The target is a phage tail assembly chaperone-like domain-containing protein from Burkholderia.

Target sequence: MGQKYAEIDETRRIVAFYDDAFHSNSAIPPGAIKISDREHRALLEGQSQGKCMALCEDGRPTFIEHRARSEEEITVEVLRKRTRLLEQTDGIVARHRDQVDEGIETTLSDSKFRALLAYRRELRDLTKQHGFPNVQWPESPL

Starting nanobody (the binder), numbered sequentially along its chain: QVQLQESGGGLVQPGGSLRLSCAASGTFDLSLLRGWYRQAPGKERELVASIFPDDRTKYAESVEGRFTISRDNVKNTLYLQMNSLKPEDTAMYYCRDLLTNSWGQGTQVTVSS

Co-folded model of the target and the binder:
Amino acid sequence: MGQKYAEIDETRRIVAFYDDAFHSNSAIPPGAIKISDREHRALLEGQSQGKCMALCEDGRPTFIEHRARSEEEITVEVLRKRTRLLEQTDGIVARHRDQVDEGIETTLSDSKFRALLAYRRELRDLTKQHGFPNVQWPESPL
Amino acid sequence: QVQLQESGGGLVQPGGSLRLSCAASGTFDLSLLRGWYRQAPGKERELVASIFPDDRTKYAESVEGRFTISRDNVKNTLYLQMNSLKPEDTAMYYCRDLLTNSWGQGTQVTVSS
Repeated sequence: MGQKYAEIDETRRIVAFYDDAFHSNSAIPPGAIKISDREHRALLEGQSQGKCMALCEDGRPTFIEHRARSEEEITVEVLRKRTRLLEQTDGIVARHRDQVDEGIETTLSDSKFRALLAYRRELRDLTKQHGFPNVQWPESPL
Repeated sequence: QVQLQESGGGLVQPGGSLRLSCAASGTFDLSLLRGWYRQAPGKERELVASIFPDDRTKYAESVEGRFTISRDNVKNTLYLQMNSLKPEDTAMYYCRDLLTNSWGQGTQVTVSS
């Protein structure tokens, strides 16, 4: 068995495992920590039980109670959701533009398409909301 | 799918200064939540500084007042100005795009007399 590694995020949580028997050194993140086979097995067992994995101050893996999300974590969640919602509508915008350019009947009415563009603008502008990253999500017109 | 490359590390005397750079490339839609991390030998990686989409900045207590995170959106480059360096700042420094969870390869900073 090769040397096991754990990747950690900025909140000291463990997010991925690697094994140098299967991963080249360049594929293992530079900040990953070495862990023993016993530590790896214990972490997998705890993860299957719904526990969160993190590093102690001494750099050893442990389990932690659920904690409040950091501002960075909340921001990542908001930005990822915004990306998903924009991506979900990209094809619809592209379809409408193709239909207009081809001169055929569009699937969306003008009013519905304008509402979609406004929804997408509100998504892009989430970072400008007064309470960012605690945002109010616009509703899709679709 | 953001690729990150750090530079600007080196050997410096206590009290000295260094400026780290992190060039970003990859997808057109680049994240605006980025940070600098560091890891000393035998220690865990720690967050040093973050810059948010609304340009707010946050710093670890150990570096506040001495380090400044900034970015140049035209060059897609993140910076860390490090002043009043101390031996305990010796570490490998990494930039990270938090949205994509992308890391650079790191740049070594060594502060010794």

All structures and binding effects described here are computed predictions rather than laboratory measurements.

In the starting binder, Leu33 of CDR1 rests against target Thr75, and Arg96 of CDR3 forms a salt bridge with target Glu10. Is L33H + R96N predicted to be affinity-enhancing, affinity-reducing or neutral?

Result: Strongly affinity-reducing in the prediction. The mutant cannot be placed reliably on the target, so its contacts are unknown. Histidine may fit poorly where leucine sat, and asparagine cannot form a salt bridge, but the two effects cannot be separated. The starting design remains the incumbent, the best design so far.

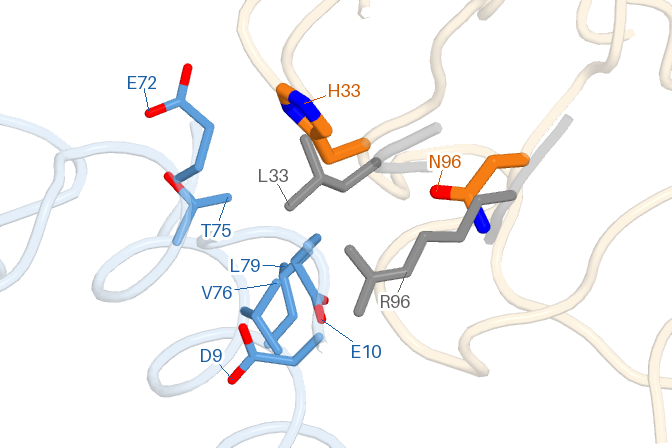
L33H + R96N near target Glu10, Glu72 and Thr75, with old side chains gray, new ones orange and target residues blue. These views use one predicted model apiece and draw its polar contacts as dashes; the text follows the consensus of the predictions, so the two can differ.

Binder Arg96 pairs with target Glu10, while Leu99, also in CDR3, contacts target Leu79 and Arg80 and makes a backbone hydrogen bond to the latter. Is R96N + L99Q expected to bind the target worse?

Result: Yes, it is predicted to bind worse, and the incumbent stays. No dependable binding orientation emerges. Both losing mutants share R96N, which makes it a suspect, though glutamine may also be a poor partner for the nonpolar target Leu79.

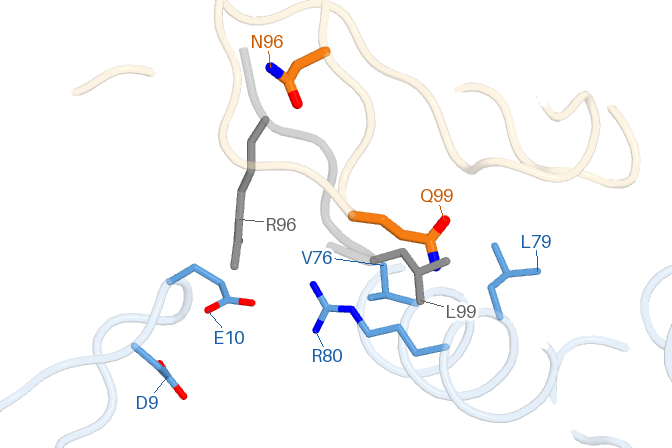
R96N + L99Q near target Glu10, Leu79 and Arg80.

In the binder's CDR2, Phe52 lies against target Glu71, Glu72 and Thr75, and Pro53 nestles among target Thr75, Leu79, Thr127 and Phe132. Choose one label for the predicted effect of F52L + P53I: beneficial, detrimental or neutral.

Result: Highly detrimental, and neither replacement is kept. The model cannot settle on a complex. Both new residues are hydrophobic, so shape probably matters here: leucine lacks a flat aromatic face, and isoleucine does not restrain the loop as proline does.

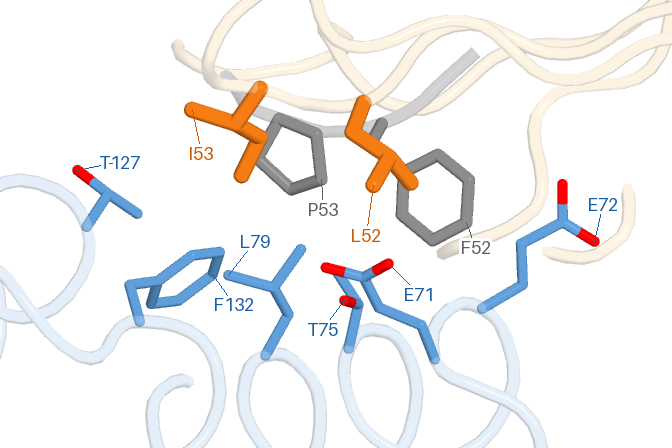
F52L + P53I near target Glu71, Glu72, Thr75 and Phe132.

Binder Ser31, in CDR1, has no consistent contact with the target, and Leu98, in CDR3, touches target Glu72. Would you expect S31G + L98F to loosen the binder's hold?

Result: No, the predicted hold tightens, and this mutant becomes the incumbent. Gly31 makes no lasting contact either, and Phe98 still meets target Glu72. The ring may cover more of the glutamate's carbon stem, or glycine may ease the CDR1 backbone, but the unchanged partners do not explain the gain.

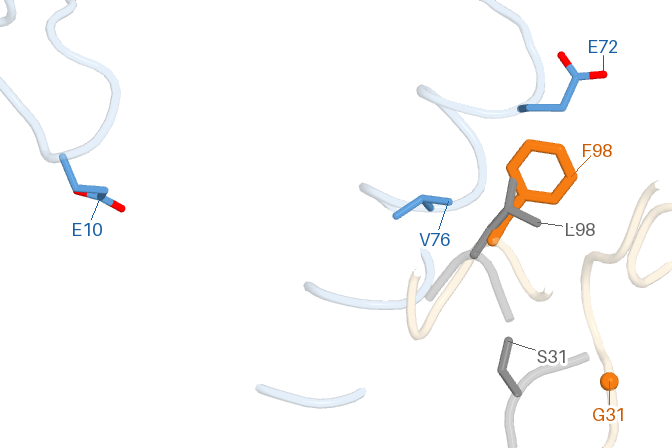
S31G + L98F with target Glu10, Glu72 and Val76.

In the new incumbent, Leu33 touches target Glu72 and Thr75, and Pro53 touches target Thr75, Thr127 and Phe132. Would you expect L33F + P53K to help the binder engage the target?

Result: No, it is predicted to hinder engagement severely, and both replacements are dropped. The mutant's placement is uncertain. Phenylalanine may crowd the target helix, while lysine would bring a flexible, charged chain to an uncharged patch.

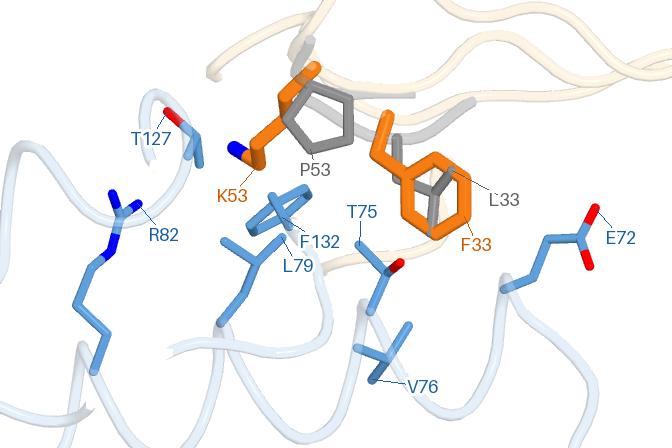
L33F + P53K laid onto the incumbent's pose, near target Glu72, Thr75, Thr127 and Phe132.

Binder Phe52 sits against target Glu71 and Glu72, and Phe98 also meets that Glu72. Is F52K + F98N predicted to be a poorer binder than the incumbent?

Result: Yes, a much poorer predicted binder, so the incumbent stands. No trustworthy complex is found. Lysine might seem a natural partner for glutamates, but any attraction apparently fails to make up for removing both rings.

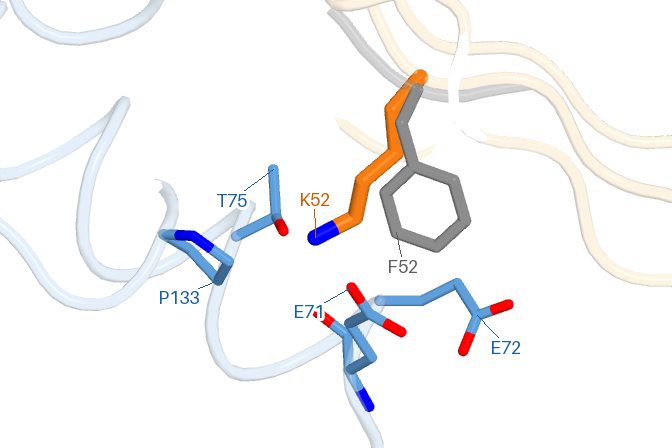
F52K laid onto the incumbent's pose, near target Glu71, Glu72 and Thr75.

In CDR2, binder Ser50 touches and hydrogen-bonds to target Glu72, and Arg56 forms a salt bridge with target Glu71. Classify the predicted effect of S50G + R56Q as affinity-enhancing, affinity-reducing or neutral.

Result: Sharply affinity-reducing, and the mutant is discarded. Its position on the target is unresolved. Glycine has no hydroxyl and glutamine no charge, so the binder probably loses polar anchors to both glutamates at once.

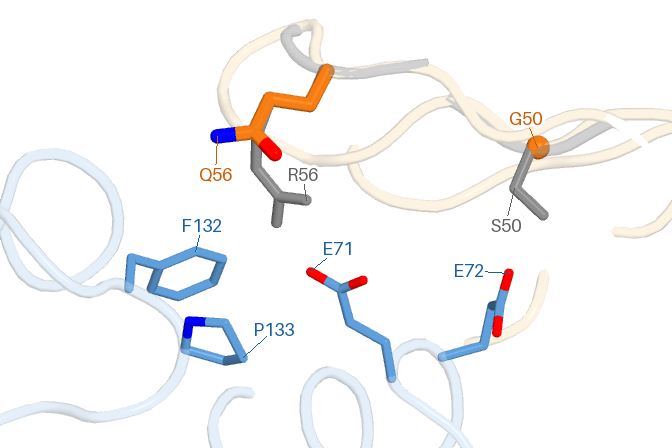
S50G + R56Q laid onto the incumbent's pose, near target Glu71 and Glu72.

Binder Lys58, in CDR2, forms a salt bridge with target Glu72, the residue that Phe98 also touches. Is K58V + F98L going to bind worse in the prediction?

Result: Yes, far worse, leaving the incumbent in place. The model gives no reliable arrangement. Leucine at 98 was compatible with a complex in the starting design, so suspicion falls more on the lost lysine charge, although neither replacement is tested alone.

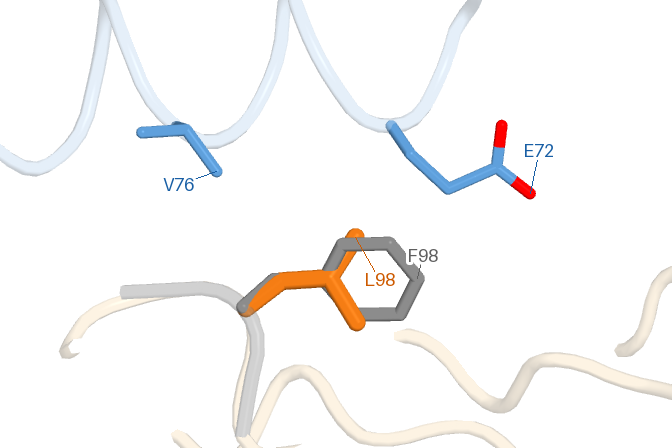
F98L laid onto the incumbent's pose, beside target Glu72 and Val76.

Binder Leu33 contacts target Glu72 and Thr75, and Arg56 pairs with target Glu71. Which label fits the prediction for L33V + R56K: beneficial, detrimental or neutral?

Result: About neutral, and the incumbent is retained. Val33 keeps the leucine's partners. Lys56 makes no stable contact, but binder Lys58 gains a salt bridge with target Glu71, which may compensate. Binder Leu99 also loses touch with target Leu79.

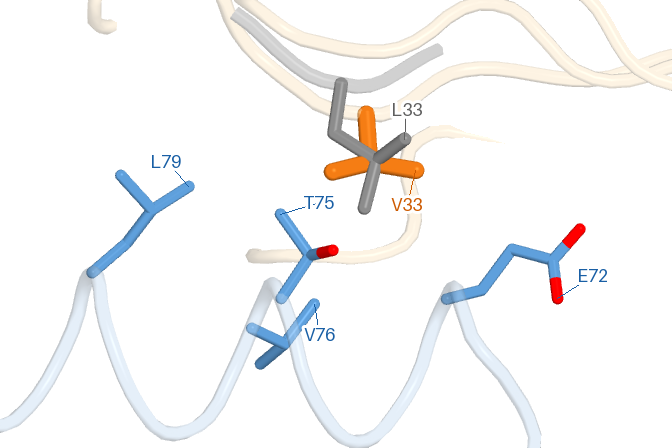
L33V beside target Glu72, Thr75, Val76 and Leu79.

Binder Leu33 lies against target Glu72 and Thr75, with Pro53 against target Thr75, Thr127 and Phe132. Would you expect L33E + P53A to loosen the binder's hold?

Result: Yes, the predicted hold loosens greatly, and neither replacement survives. The mutant has no well-defined position. Glu33 would put a negative charge beside target Glu72, and alanine offers less surface and rigidity than proline; either could be responsible.

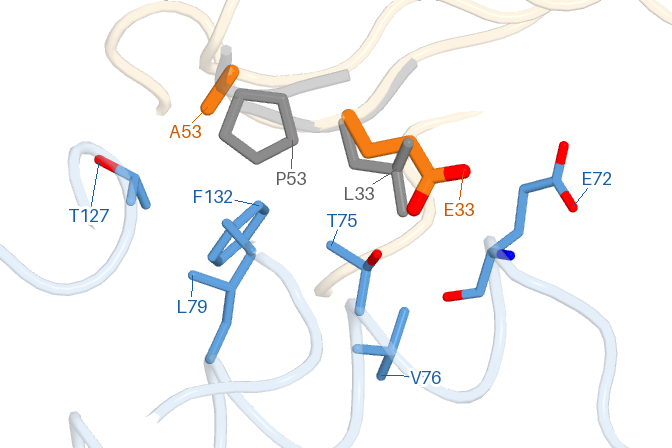
L33E + P53A laid onto the incumbent's pose, near target Glu72, Thr75, Thr127 and Phe132.

Binder Ser50 hydrogen-bonds to target Glu72, while Leu99 contacts target Leu79 and Arg80, with a backbone hydrogen bond to the arginine. Would you expect S50K + L99Y to help the binder engage the target?

Result: No, it is predicted to hinder engagement, and the incumbent stays. Tyr99 preserves the leucine's contacts, and Lys50 touches target Glu72 and forms a salt bridge with it. Binder Lys58, however, switches from that glutamate to target Glu71. The new lysine may simply displace an existing partner while giving up the serine's hydrogen bond, though the tyrosine could also contribute to the loss.

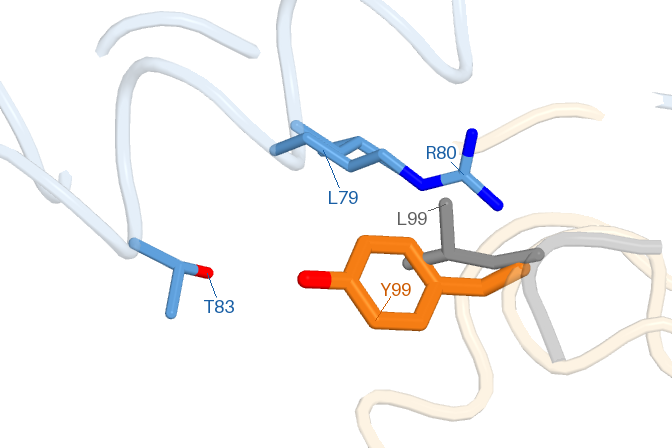
L99Y near target Leu79, Arg80 and Thr83, with the old binder laid onto the new pose.

In CDR1, binder Leu32 touches target Leu79, and Leu33 touches target Glu72 and Thr75. Is L32Y + L33V predicted to be a poorer binder than the incumbent?

Result: No, it is a better predicted binder and becomes the incumbent. Val33 keeps the same partners, while Tyr32 only grazes target Leu79. Elsewhere, binder Leu30 gains contact with target Arg82, and Pro53 regains target Leu79 as Leu99 loses it. The benefit may therefore come from the loops settling differently. L33V was earlier part of a neutral mutant, which hints at a role for tyrosine without isolating it.

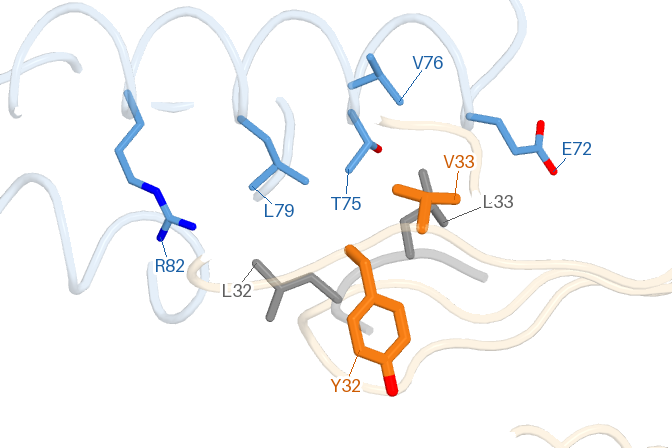
L32Y + L33V near target Glu72, Thr75, Leu79 and Arg82.

Binder Pro53 now sits among target Thr75, Leu79, Thr127 and Phe132, and Phe98 meets target Glu72. Would you classify P53V + F98L as affinity-enhancing, affinity-reducing or neutral in the prediction?

Result: Strongly affinity-reducing, so the incumbent holds. No convincing complex is modelled. Valine is close to proline in size but cannot fix the backbone in the same way, which may matter here. Giving up the Phe98 ring could add to the cost.

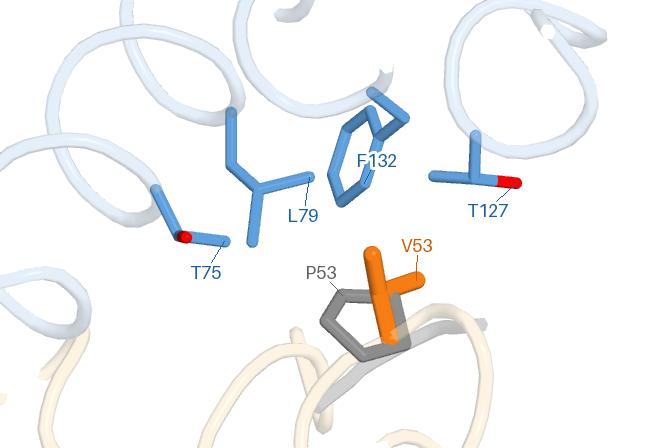
P53V laid onto the incumbent's pose, among target Thr75, Leu79, Thr127 and Phe132.

Binder Phe52 contacts target Glu71, Glu72 and Thr75, and Leu99 touches target Arg80 and hydrogen-bonds to it through the backbone. Is F52R + L99F expected to bind worse?

Result: Yes, it is predicted to bind much worse and is set aside. Its orientation cannot be established. Tyrosine at 99 kept its contacts earlier, so the likelier cause is arginine, which, like lysine, may be a poor substitute for the Phe52 ring.

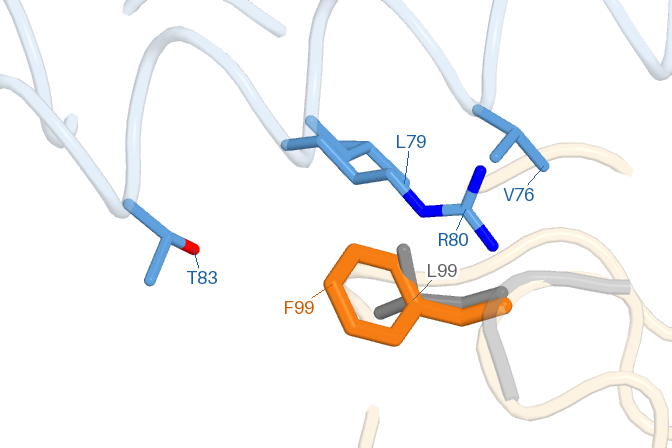
L99F laid onto the incumbent's pose, near target Leu79 and Arg80.

Binder Val33 rests against target Glu72 and Thr75, and Lys58 forms a salt bridge with that glutamate. Choose a label for the predicted effect of V33Y + K58A: beneficial, detrimental or neutral.

Result: Very detrimental, and the incumbent is unchanged. The model cannot place this mutant with any certainty. Tyrosine may be too bulky for the space beside the helix, and alanine removes a charge partner for target Glu72.

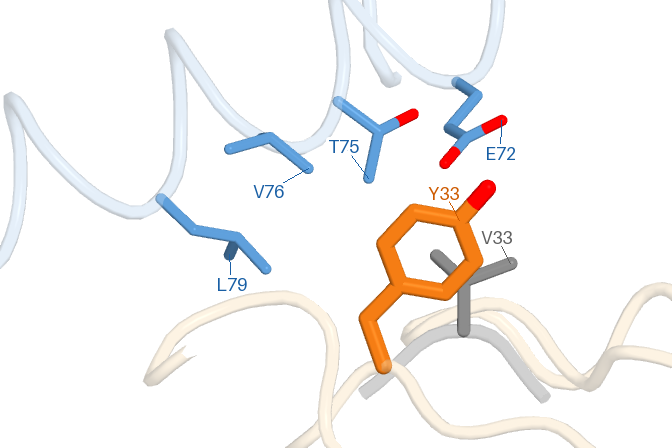
V33Y near target Glu72, Thr75, Val76 and Leu79.

The best design overall carries S31G + L32Y + L33V + L98F. It is predicted to bind far better than the start, with moderate confidence in the modelled interface.

Final sequence: QVQLQESGGGLVQPGGSLRLSCAASGTFDLGYVRGWYRQAPGKERELVASIFPDDRTKYAESVEGRFTISRDNVKNTLYLQMNSLKPEDTAMYYCRDFLTNSWGQGTQVTVSS

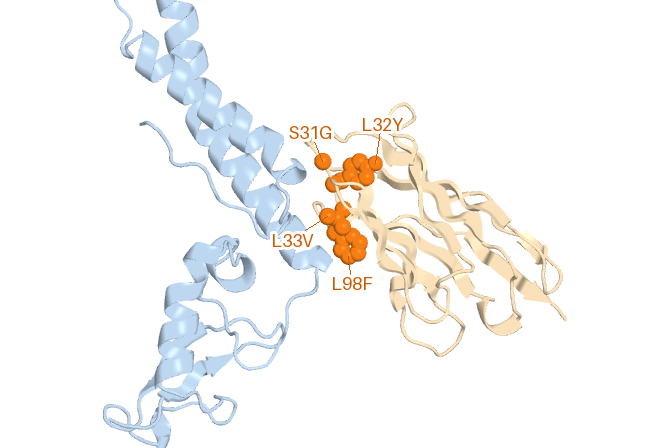
The whole final complex, with the target pale blue, the binder pale orange and side chains that differ from the start as orange spheres.

The predictions favor a binder that surrounds the helical target residues Glu71, Glu72 and Thr75 with both polar partners and close packing. Binder Ser50 supplies a hydroxyl and Lys58 a positive charge for target Glu72, while Arg56 pairs with target Glu71. Aromatic rings at binder positions 52 and 98 and a modest aliphatic side chain at 33, valine or leucine, provide the packing.

Alongside, the predictions favor proline at binder position 53, set among target Thr75, Leu79, Thr127 and the loop residue Phe132, which binder Asp54 also touches. Binder Leu30 and Leu99 extend the interface to target Arg82 and Arg80. Gly31 and Tyr32 are worth retaining as parts of improved mutants, though they make little direct contact.

The changes to avoid are rings or negative charge at binder position 33, replacing Phe52 or Pro53, and removing the polar partners of the target glutamates. Extra positive charge at binder position 50 or 52 shows no predicted benefit despite the acidic surface. Because every replacement is tested in a pair, these preferences remain inferences about the individual positions.